The target is a DUF2867 domain-containing protein from Actinomycetes, and the sequence used here may be just one domain of it.

Target sequence: MASPRARRVDVPETLLNSREFKDAHYMSAYELPARDARSVPPEEWGRATFEGAPAPLRGFLVLGWTQVLRLRLGPRSSGDHILGWHLSGPVSTQDESFDSLVLEGHSGSVATYNAVLAGGDSVVWATAVHFLRPAGNLLWRTAQPVHQLVVPALLKRAGRSLAPG

The binder is a helical minibinder of 89 residues, and it begins as this sequence.

Starting binder: DDDDEKLLKKLEKFFRLLLRFLRLFERFFREFMEDDDDDDPDDKLKEFRRKFFLQWMELFESAPESSENPELGRRARKAFKKLFDEDFR

Predicted starting complex, target first:
Amino acid sequence: MASPRARRVDVPETLLNSREFKDAHYMSAYELPARDARSVPPEEWGRATFEGAPAPLRGFLVLGWTQVLRLRLGPRSSGDHILGWHLSGPVSTQDESFDSLVLEGHSGSVATYNAVLAGGDSVVWATAVHFLRPAGNLLWRTAQPVHQLVVPALLKRAGRSLAPG
Amino acid sequence: DDDDEKLLKKLEKFFRLLLRFLRLFERFFREFMEDDDDDDPDDKLKEFRRKFFLQWMELFESAPESSENPELGRRARKAFKKLFDEDFR
């Protein structure tokens, strides 16, 4: 059987009313099948996805985030950051079907949230982007194709590295 | 006219830099995907190129600066398309 692939899905309805996702100008979600995904903390899924990428790709992503999206990122790795994205705790809405973690990256033009949802049979990587100024739309549309190519590929790799069996 | 030419040169320099970053990105992504037996990176990168090109064409068409100086806008769009076609056919 081939390794599970991440597929684009609708953003889970429980997120649509969350502070992070409500009224976002762009939303997407990618779901990777993974048995007992909840046995791995969402922070570990987040680190495997972003920090598990090969070093050249990690560097390129950080350059894109800081130079194209103008995001004000923090330290590349710390207890409070994953590849510069600030960890802000679980999503604001309750849902017992998954454990969650939000990664935040913001600039004066965009507010960007990545939510990692670890459920019973899958992990979901959901993204919301809010345009704070008209320029935010331009910046995001430049980055969007890269985001849509890279996230599912990195999530698939993370699943292979974290799969208990 | 002279200001327009200077601006076009700056835009072409920016387009070349952007496309150079994309070539580098595609090389890193392809090497990343070589460890993945399930997916063909060439198919994914072809779709990425098409999507990236279309997103940029939409940006050129929606930019307010193109309304204020239509000839400069047309020249910038043509230059990007030419450079993109040369690098990413």

The site lies mostly on target helices. Its greasy part includes Leu57, Phe60, Val146, Leu149, Val150 and Ala153, and around it sit basic residues: Arg5, Arg141, Lys156, Arg157 and Arg160. The binder lays a row of Phe side chains from its helix 1 on the greasy part, adds helix 2 beside Leu138 to Leu149, and points an acidic loop at the basic rim. All structures here, and all gains, losses and ties in affinity, are computed estimates, not measurements; whether any of these designs binds is unknown.

The first variant combines F32K and D38M. In the parent, Phe32 on helix 1 sits against the target's Pro54, Leu57, Ala153, Leu154 and Arg157, while loop residue Asp38 touches Ala2, hydrogen-bonds to the backbone of Ser3 and forms a salt bridge with Lys156. Predicted affinity falls, and the parent stays. The model gives no reliable placement for either new side chain. A likely reason is charge: Lys32 puts a positive group near Arg157, and Met38 cannot pair with Lys156.

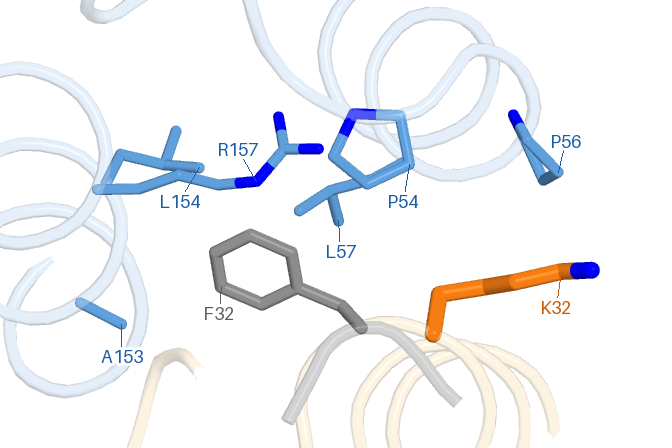
Close-up of F32K, with the old side chain in gray, the new one in orange and the target's Pro54, Pro56, Leu57, Ala153, Leu154 and Arg157 in blue. In every panel, a dashed line is a polar contact in that particular model; the discussion ignores those that don't recur across predictions.

Next come F29E and Q55F. Phe29, on helix 1, rests on the target's Leu149 and Ala153; Gln55, on helix 2, lies against Arg141 and Pro145. Predicted affinity falls sharply, so the parent is kept. The new contacts cannot be read with any confidence. Glu29 probably hurts by setting a charge against a nonpolar patch, though the share owed to Phe55 is unknown.

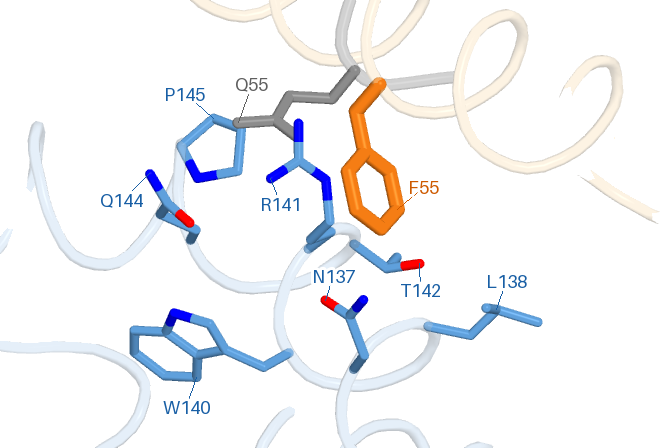
Close-up of Q55F, with the variant laid onto the earlier design's pose, and the target's Asn137, Leu138, Trp140, Arg141, Thr142, Gln144 and Pro145.

F25L and L59W are tested together. Phe25 is central to helix 1's contact, touching the target's Leu57, Phe60, Val146, Leu149 and Val150, and Leu59 on helix 2 meets Leu138. The result is a drop in predicted affinity, and neither mutation is carried forward. The pose is too uncertain to show what replaces those contacts. Leu25 is smaller than Phe and may fill the space among those five residues less well.

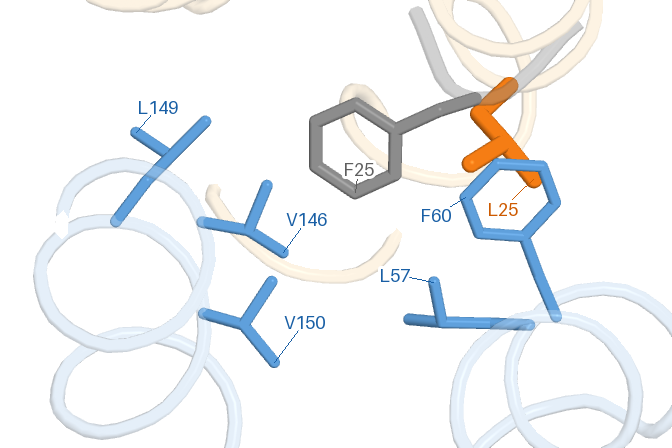
Close-up of F25L, with the variant laid onto the earlier design's pose, and the target's Leu57, Phe60, Val146, Leu149 and Val150.

The next variant carries E26D and Q55K. Glu26 on helix 1 has no steady contact with the target, whereas Gln55 touches Arg141 and Pro145. Predicted affinity falls again and the parent remains. No dependable contacts emerge for Asp26 or Lys55. The plainest explanation is repulsion between Lys55 and the target's Arg141, both positively charged.

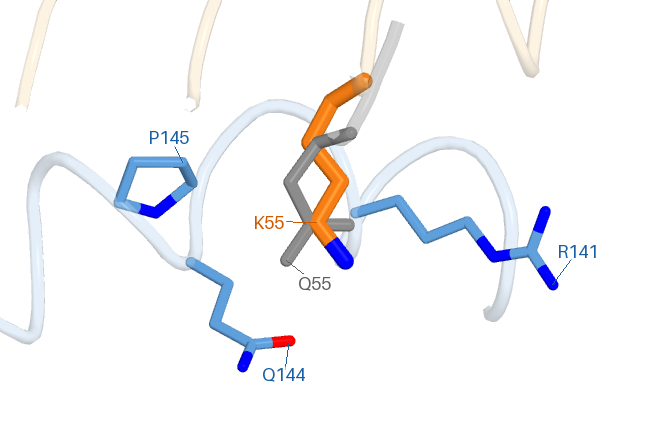
Close-up of Q55K, with the target's Arg141, Gln144 and Pro145.

F29H returns to the Phe that covers the target's Leu149 and Ala153, and W56S joins it, replacing a helix 2 Trp that lies against Thr142. Together they make predicted affinity fall steeply; the parent is unchanged. The modelled interface is not settled enough to assign new contacts. Both mutations trade a large aromatic for something smaller and more polar, which probably costs nonpolar contact, but the two effects cannot be separated.

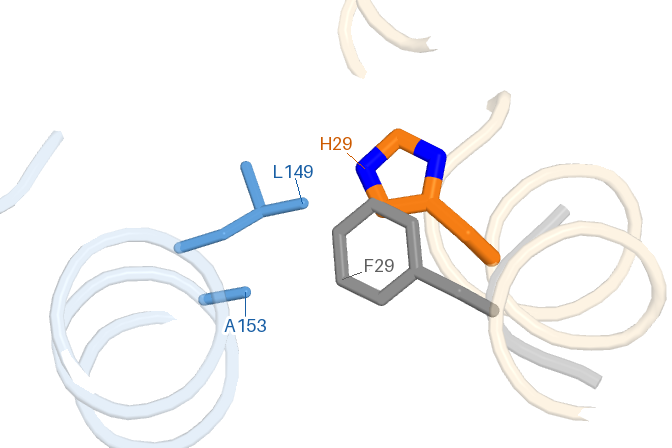
Close-up of F29H, with the target's Leu149 and Ala153.

With L45V and E58R, both mutations fall on helix 2. Leu45 only grazes the target's Leu149, while Glu58 forms a salt bridge with Arg141. Predicted affinity falls, and the parent keeps its place. The new side chains have no trustworthy position. Arg58 reverses the charge facing Arg141, so attraction probably becomes repulsion.

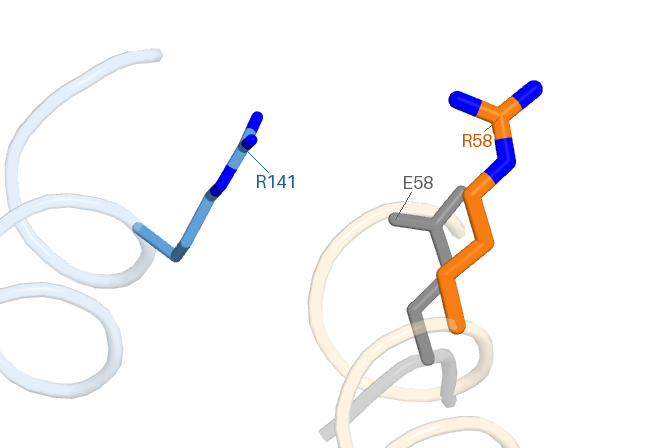
Close-up of E58R, with the target's Arg141.

D36W and D38Y both alter the acidic loop. Asp36 forms salt bridges with the target's Lys156 and Arg160; Asp38 pairs with Lys156, touches Ala2 and hydrogen-bonds to the backbone of Ser3. This variant too loses predicted affinity, and neither mutation is kept. Where the two aromatics would settle is unclear. What is certain is that two negative charges are gone from a loop facing basic residues, and that probably matters.

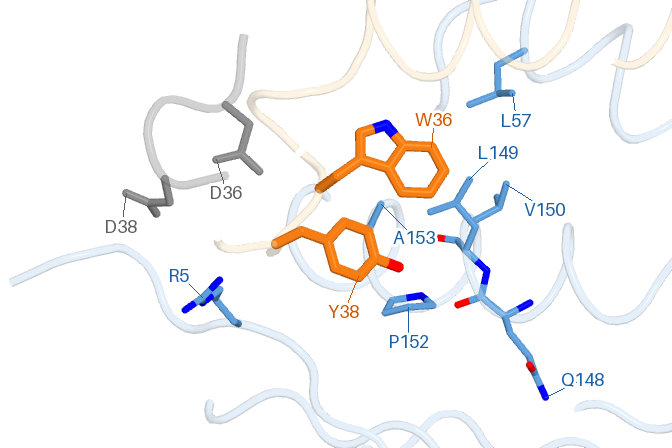
Close-up of D36W and D38Y, with the variant laid onto the earlier design's pose, and the target's Arg5, Leu57, Gln148, Leu149, Val150, Pro152 and Ala153.

F29W comes with A79V. Phe29 covers the target's Leu149 and Ala153, and Ala79, on helix 4, makes no steady contact. Predicted affinity holds about level, so the parent stays. Trp29 keeps both neighbors and adds Val150, and the binder's Asp35 gains a salt bridge with Arg160. Against that, Phe32 loses Ala153, Leu154 and Arg157. The gains and losses may roughly cancel, with a large aromatic still at position 29.

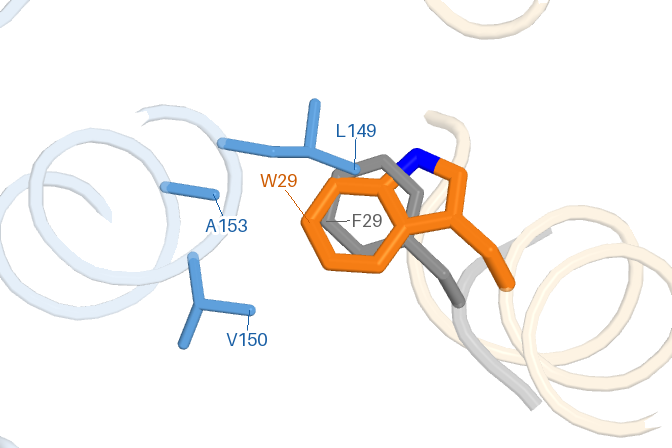
Close-up of F29W, with the target's Leu149, Val150 and Ala153.

F25Y and F28Y each add a hydroxyl to a helix 1 Phe. Phe25 touches the target's Leu57, Phe60, Val146, Leu149 and Val150; Phe28 touches Pro56. Predicted affinity drops a long way, and the parent is retained. The model offers no firm pose for either Tyr. The added polarity probably suits these mostly nonpolar surroundings poorly, although the pair does not reveal which Tyr does more harm.

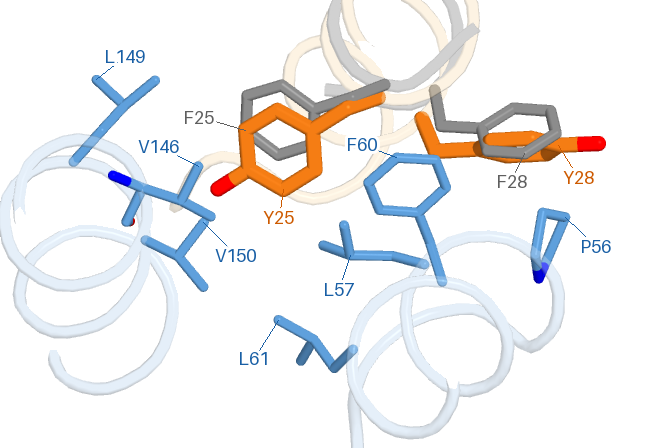
Close-up of F25Y and F28Y, with the variant laid onto the earlier design's pose, and the target's Pro56, Leu57, Phe60, Leu61, Val146, Leu149 and Val150.

D36S is paired with L45A. Asp36 holds the salt bridges with the target's Lys156 and Arg160, and Leu45 makes slight contact with Leu149. Predicted affinity declines, leaving the parent as it was. Neither replacement has a contact that can be trusted. Ser36 is uncharged and cannot form those salt bridges, which is a likely part of the loss.

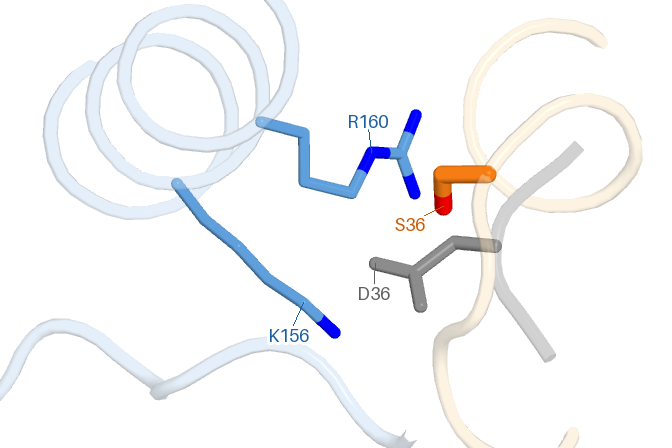
Close-up of D36S, with the target's Lys156 and Arg160.

F28I is combined with L59W, a mutation already seen beside F25L. Phe28 touches only the target's Pro56, and Leu59 only Leu138. Predicted affinity rises strongly, and both mutations enter the new parent. Ile28 meets Pro56, Leu57 and Phe60, while Trp59 keeps Leu138 and adds Arg141. Nearby, the binder's Phe21 gains Leu63 and Gly64 and its Leu24 gains Phe60, though Gln55 loses Arg141 and Trp56 loses Thr142. Wider nonpolar contact is the probable reason, with the credit undivided between the two.

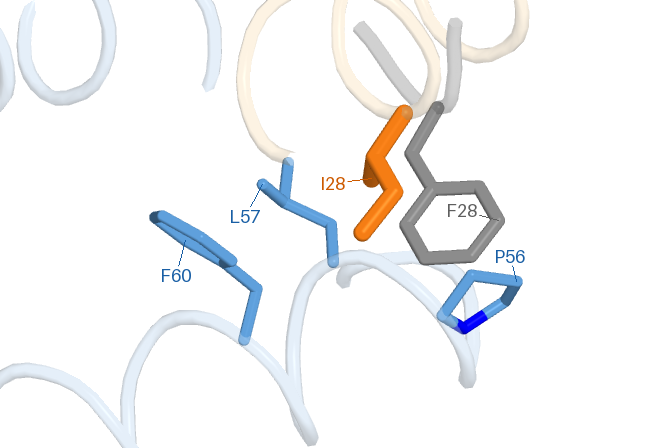
Close-up of F28I, with the target's Pro56, Leu57 and Phe60.

The following variant has D36E and K51E. Asp36 forms salt bridges with the target's Lys156 and Arg160, and Lys51 on helix 2 lightly touches Pro145 and Gln148. Predicted affinity rises, so both become part of the parent. Glu36 now pairs with Arg157 and Arg160, and Glu51 lies against Pro145. Elsewhere, Asp38 gains a salt bridge with Arg5 but loses Ala2 and Ser3, Asp39 loses Lys156, and Gln55 hydrogen-bonds to Arg141. Replacing a positive charge with a negative one probably suits this basic target.

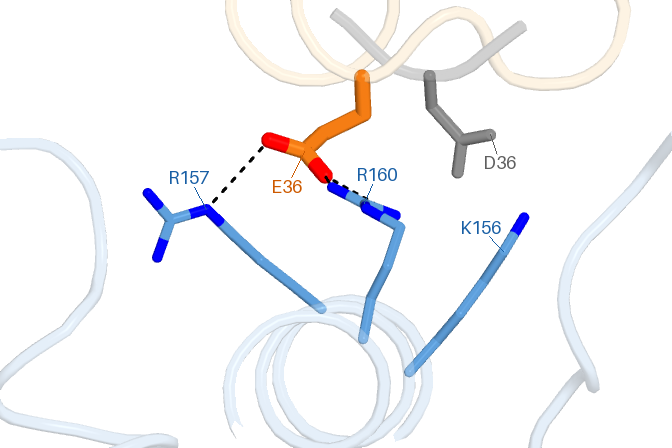
Close-up of D36E, with the target's Lys156, Arg157 and Arg160.

F48M and Q55N change two helix 2 residues. Phe48 covers the target's Pro145, Val146 and Leu149; Gln55 touches and hydrogen-bonds to Arg141. Predicted affinity rises once more, and both mutations are carried forward. Met48 keeps all three of its neighbors. Asn55 hydrogen-bonds to the backbone of Arg141 and to Gln144, which may help, while Asp38 loses Arg5 and Trp59 loses Arg141. The contacts do not show how much each mutation contributes.

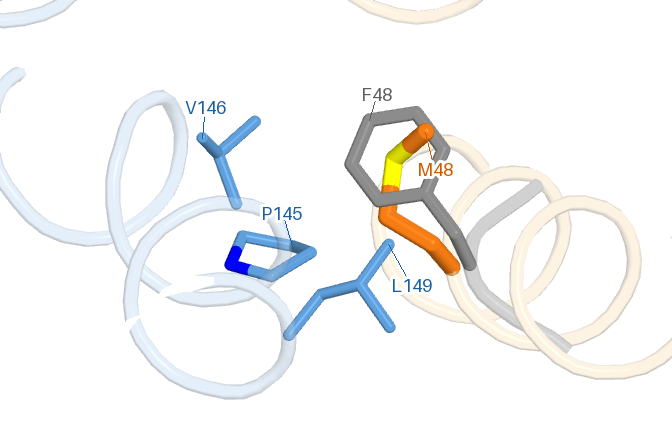
Close-up of F48M, with the target's Pro145, Val146 and Leu149.

K44Q and E58D are also on helix 2. Lys44 lies against the target's Leu149, and Glu58 forms its salt bridge with Arg141. Predicted affinity is essentially unchanged, and the parent stays. Gln44 still meets Leu149, and Asp58 still pairs with Arg141. Asp38 regains Arg5, but Phe52 loses Thr142, Asn55 loses Gln144 and Trp56 loses its hydrogen bond to Thr142. Keeping the negative charge at position 58 probably explains much of the tolerance.

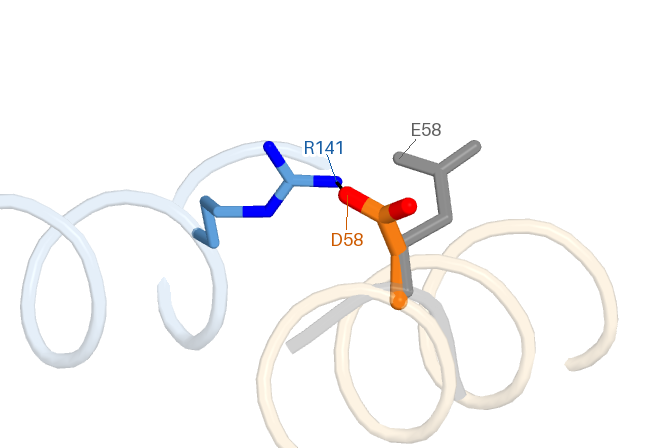
Close-up of E58D, with the target's Arg141.

D38E and E51D each swap one acid for the other. Asp38 forms a salt bridge with the target's Lys156; Glu51 touches Pro145 and hydrogen-bonds to Gln144 and Gln148. Predicted affinity shows no real change, and neither mutation is adopted. Glu38 keeps its salt bridge and also rests against Lys156, whereas the shorter Asp51 keeps Pro145 but loses both hydrogen bonds. These shifts may offset each other.

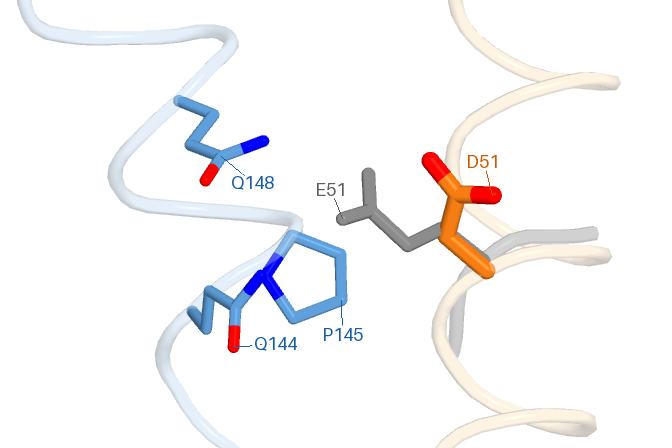
Close-up of E51D, with the target's Gln144, Pro145 and Gln148.

The best design overall is therefore the parent carrying F28I, D36E, F48M, K51E, Q55N and L59W, with predicted affinity far above the start.

Final binder: DDDDEKLLKKLEKFFRLLLRFLRLFERIFREFMEDEDDDDPDDKLKEMRREFFLNWMEWFESAPESSENPELGRRARKAFKKLFDEDFR

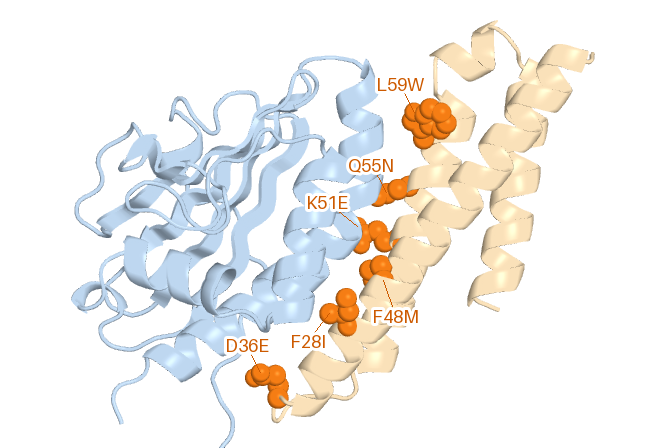
The whole final complex, with the target in pale blue, the binder in pale orange and the side chains that differ from the start as orange spheres.

The predictions favor a binder that is greasy in the middle and acidic at the edge. On helix 1, positions 21, 25, 28, 29 and 32 carry the nonpolar contact. Phe is the best choice seen at 25, and 29 appears to want a large aromatic, Phe or Trp. Position 28 does well with Ile. Charged or more polar replacements along this stretch are best avoided, since every variant containing one loses predicted affinity. On helix 2, Met48 and Trp59 sit in the better designs, and position 55 seems to suit a small polar Asn more than Lys or Phe.

Around the rim, the target's Arg and Lys residues call for acids: Glu at 36, Asp or Glu at 38, 51 and 58. Neutral or positive replacements at 36, 38 and 58 accompany losses. Nearly all these mutations were tested in pairs, so each single-position lesson remains an inference, firmest where several variants agree.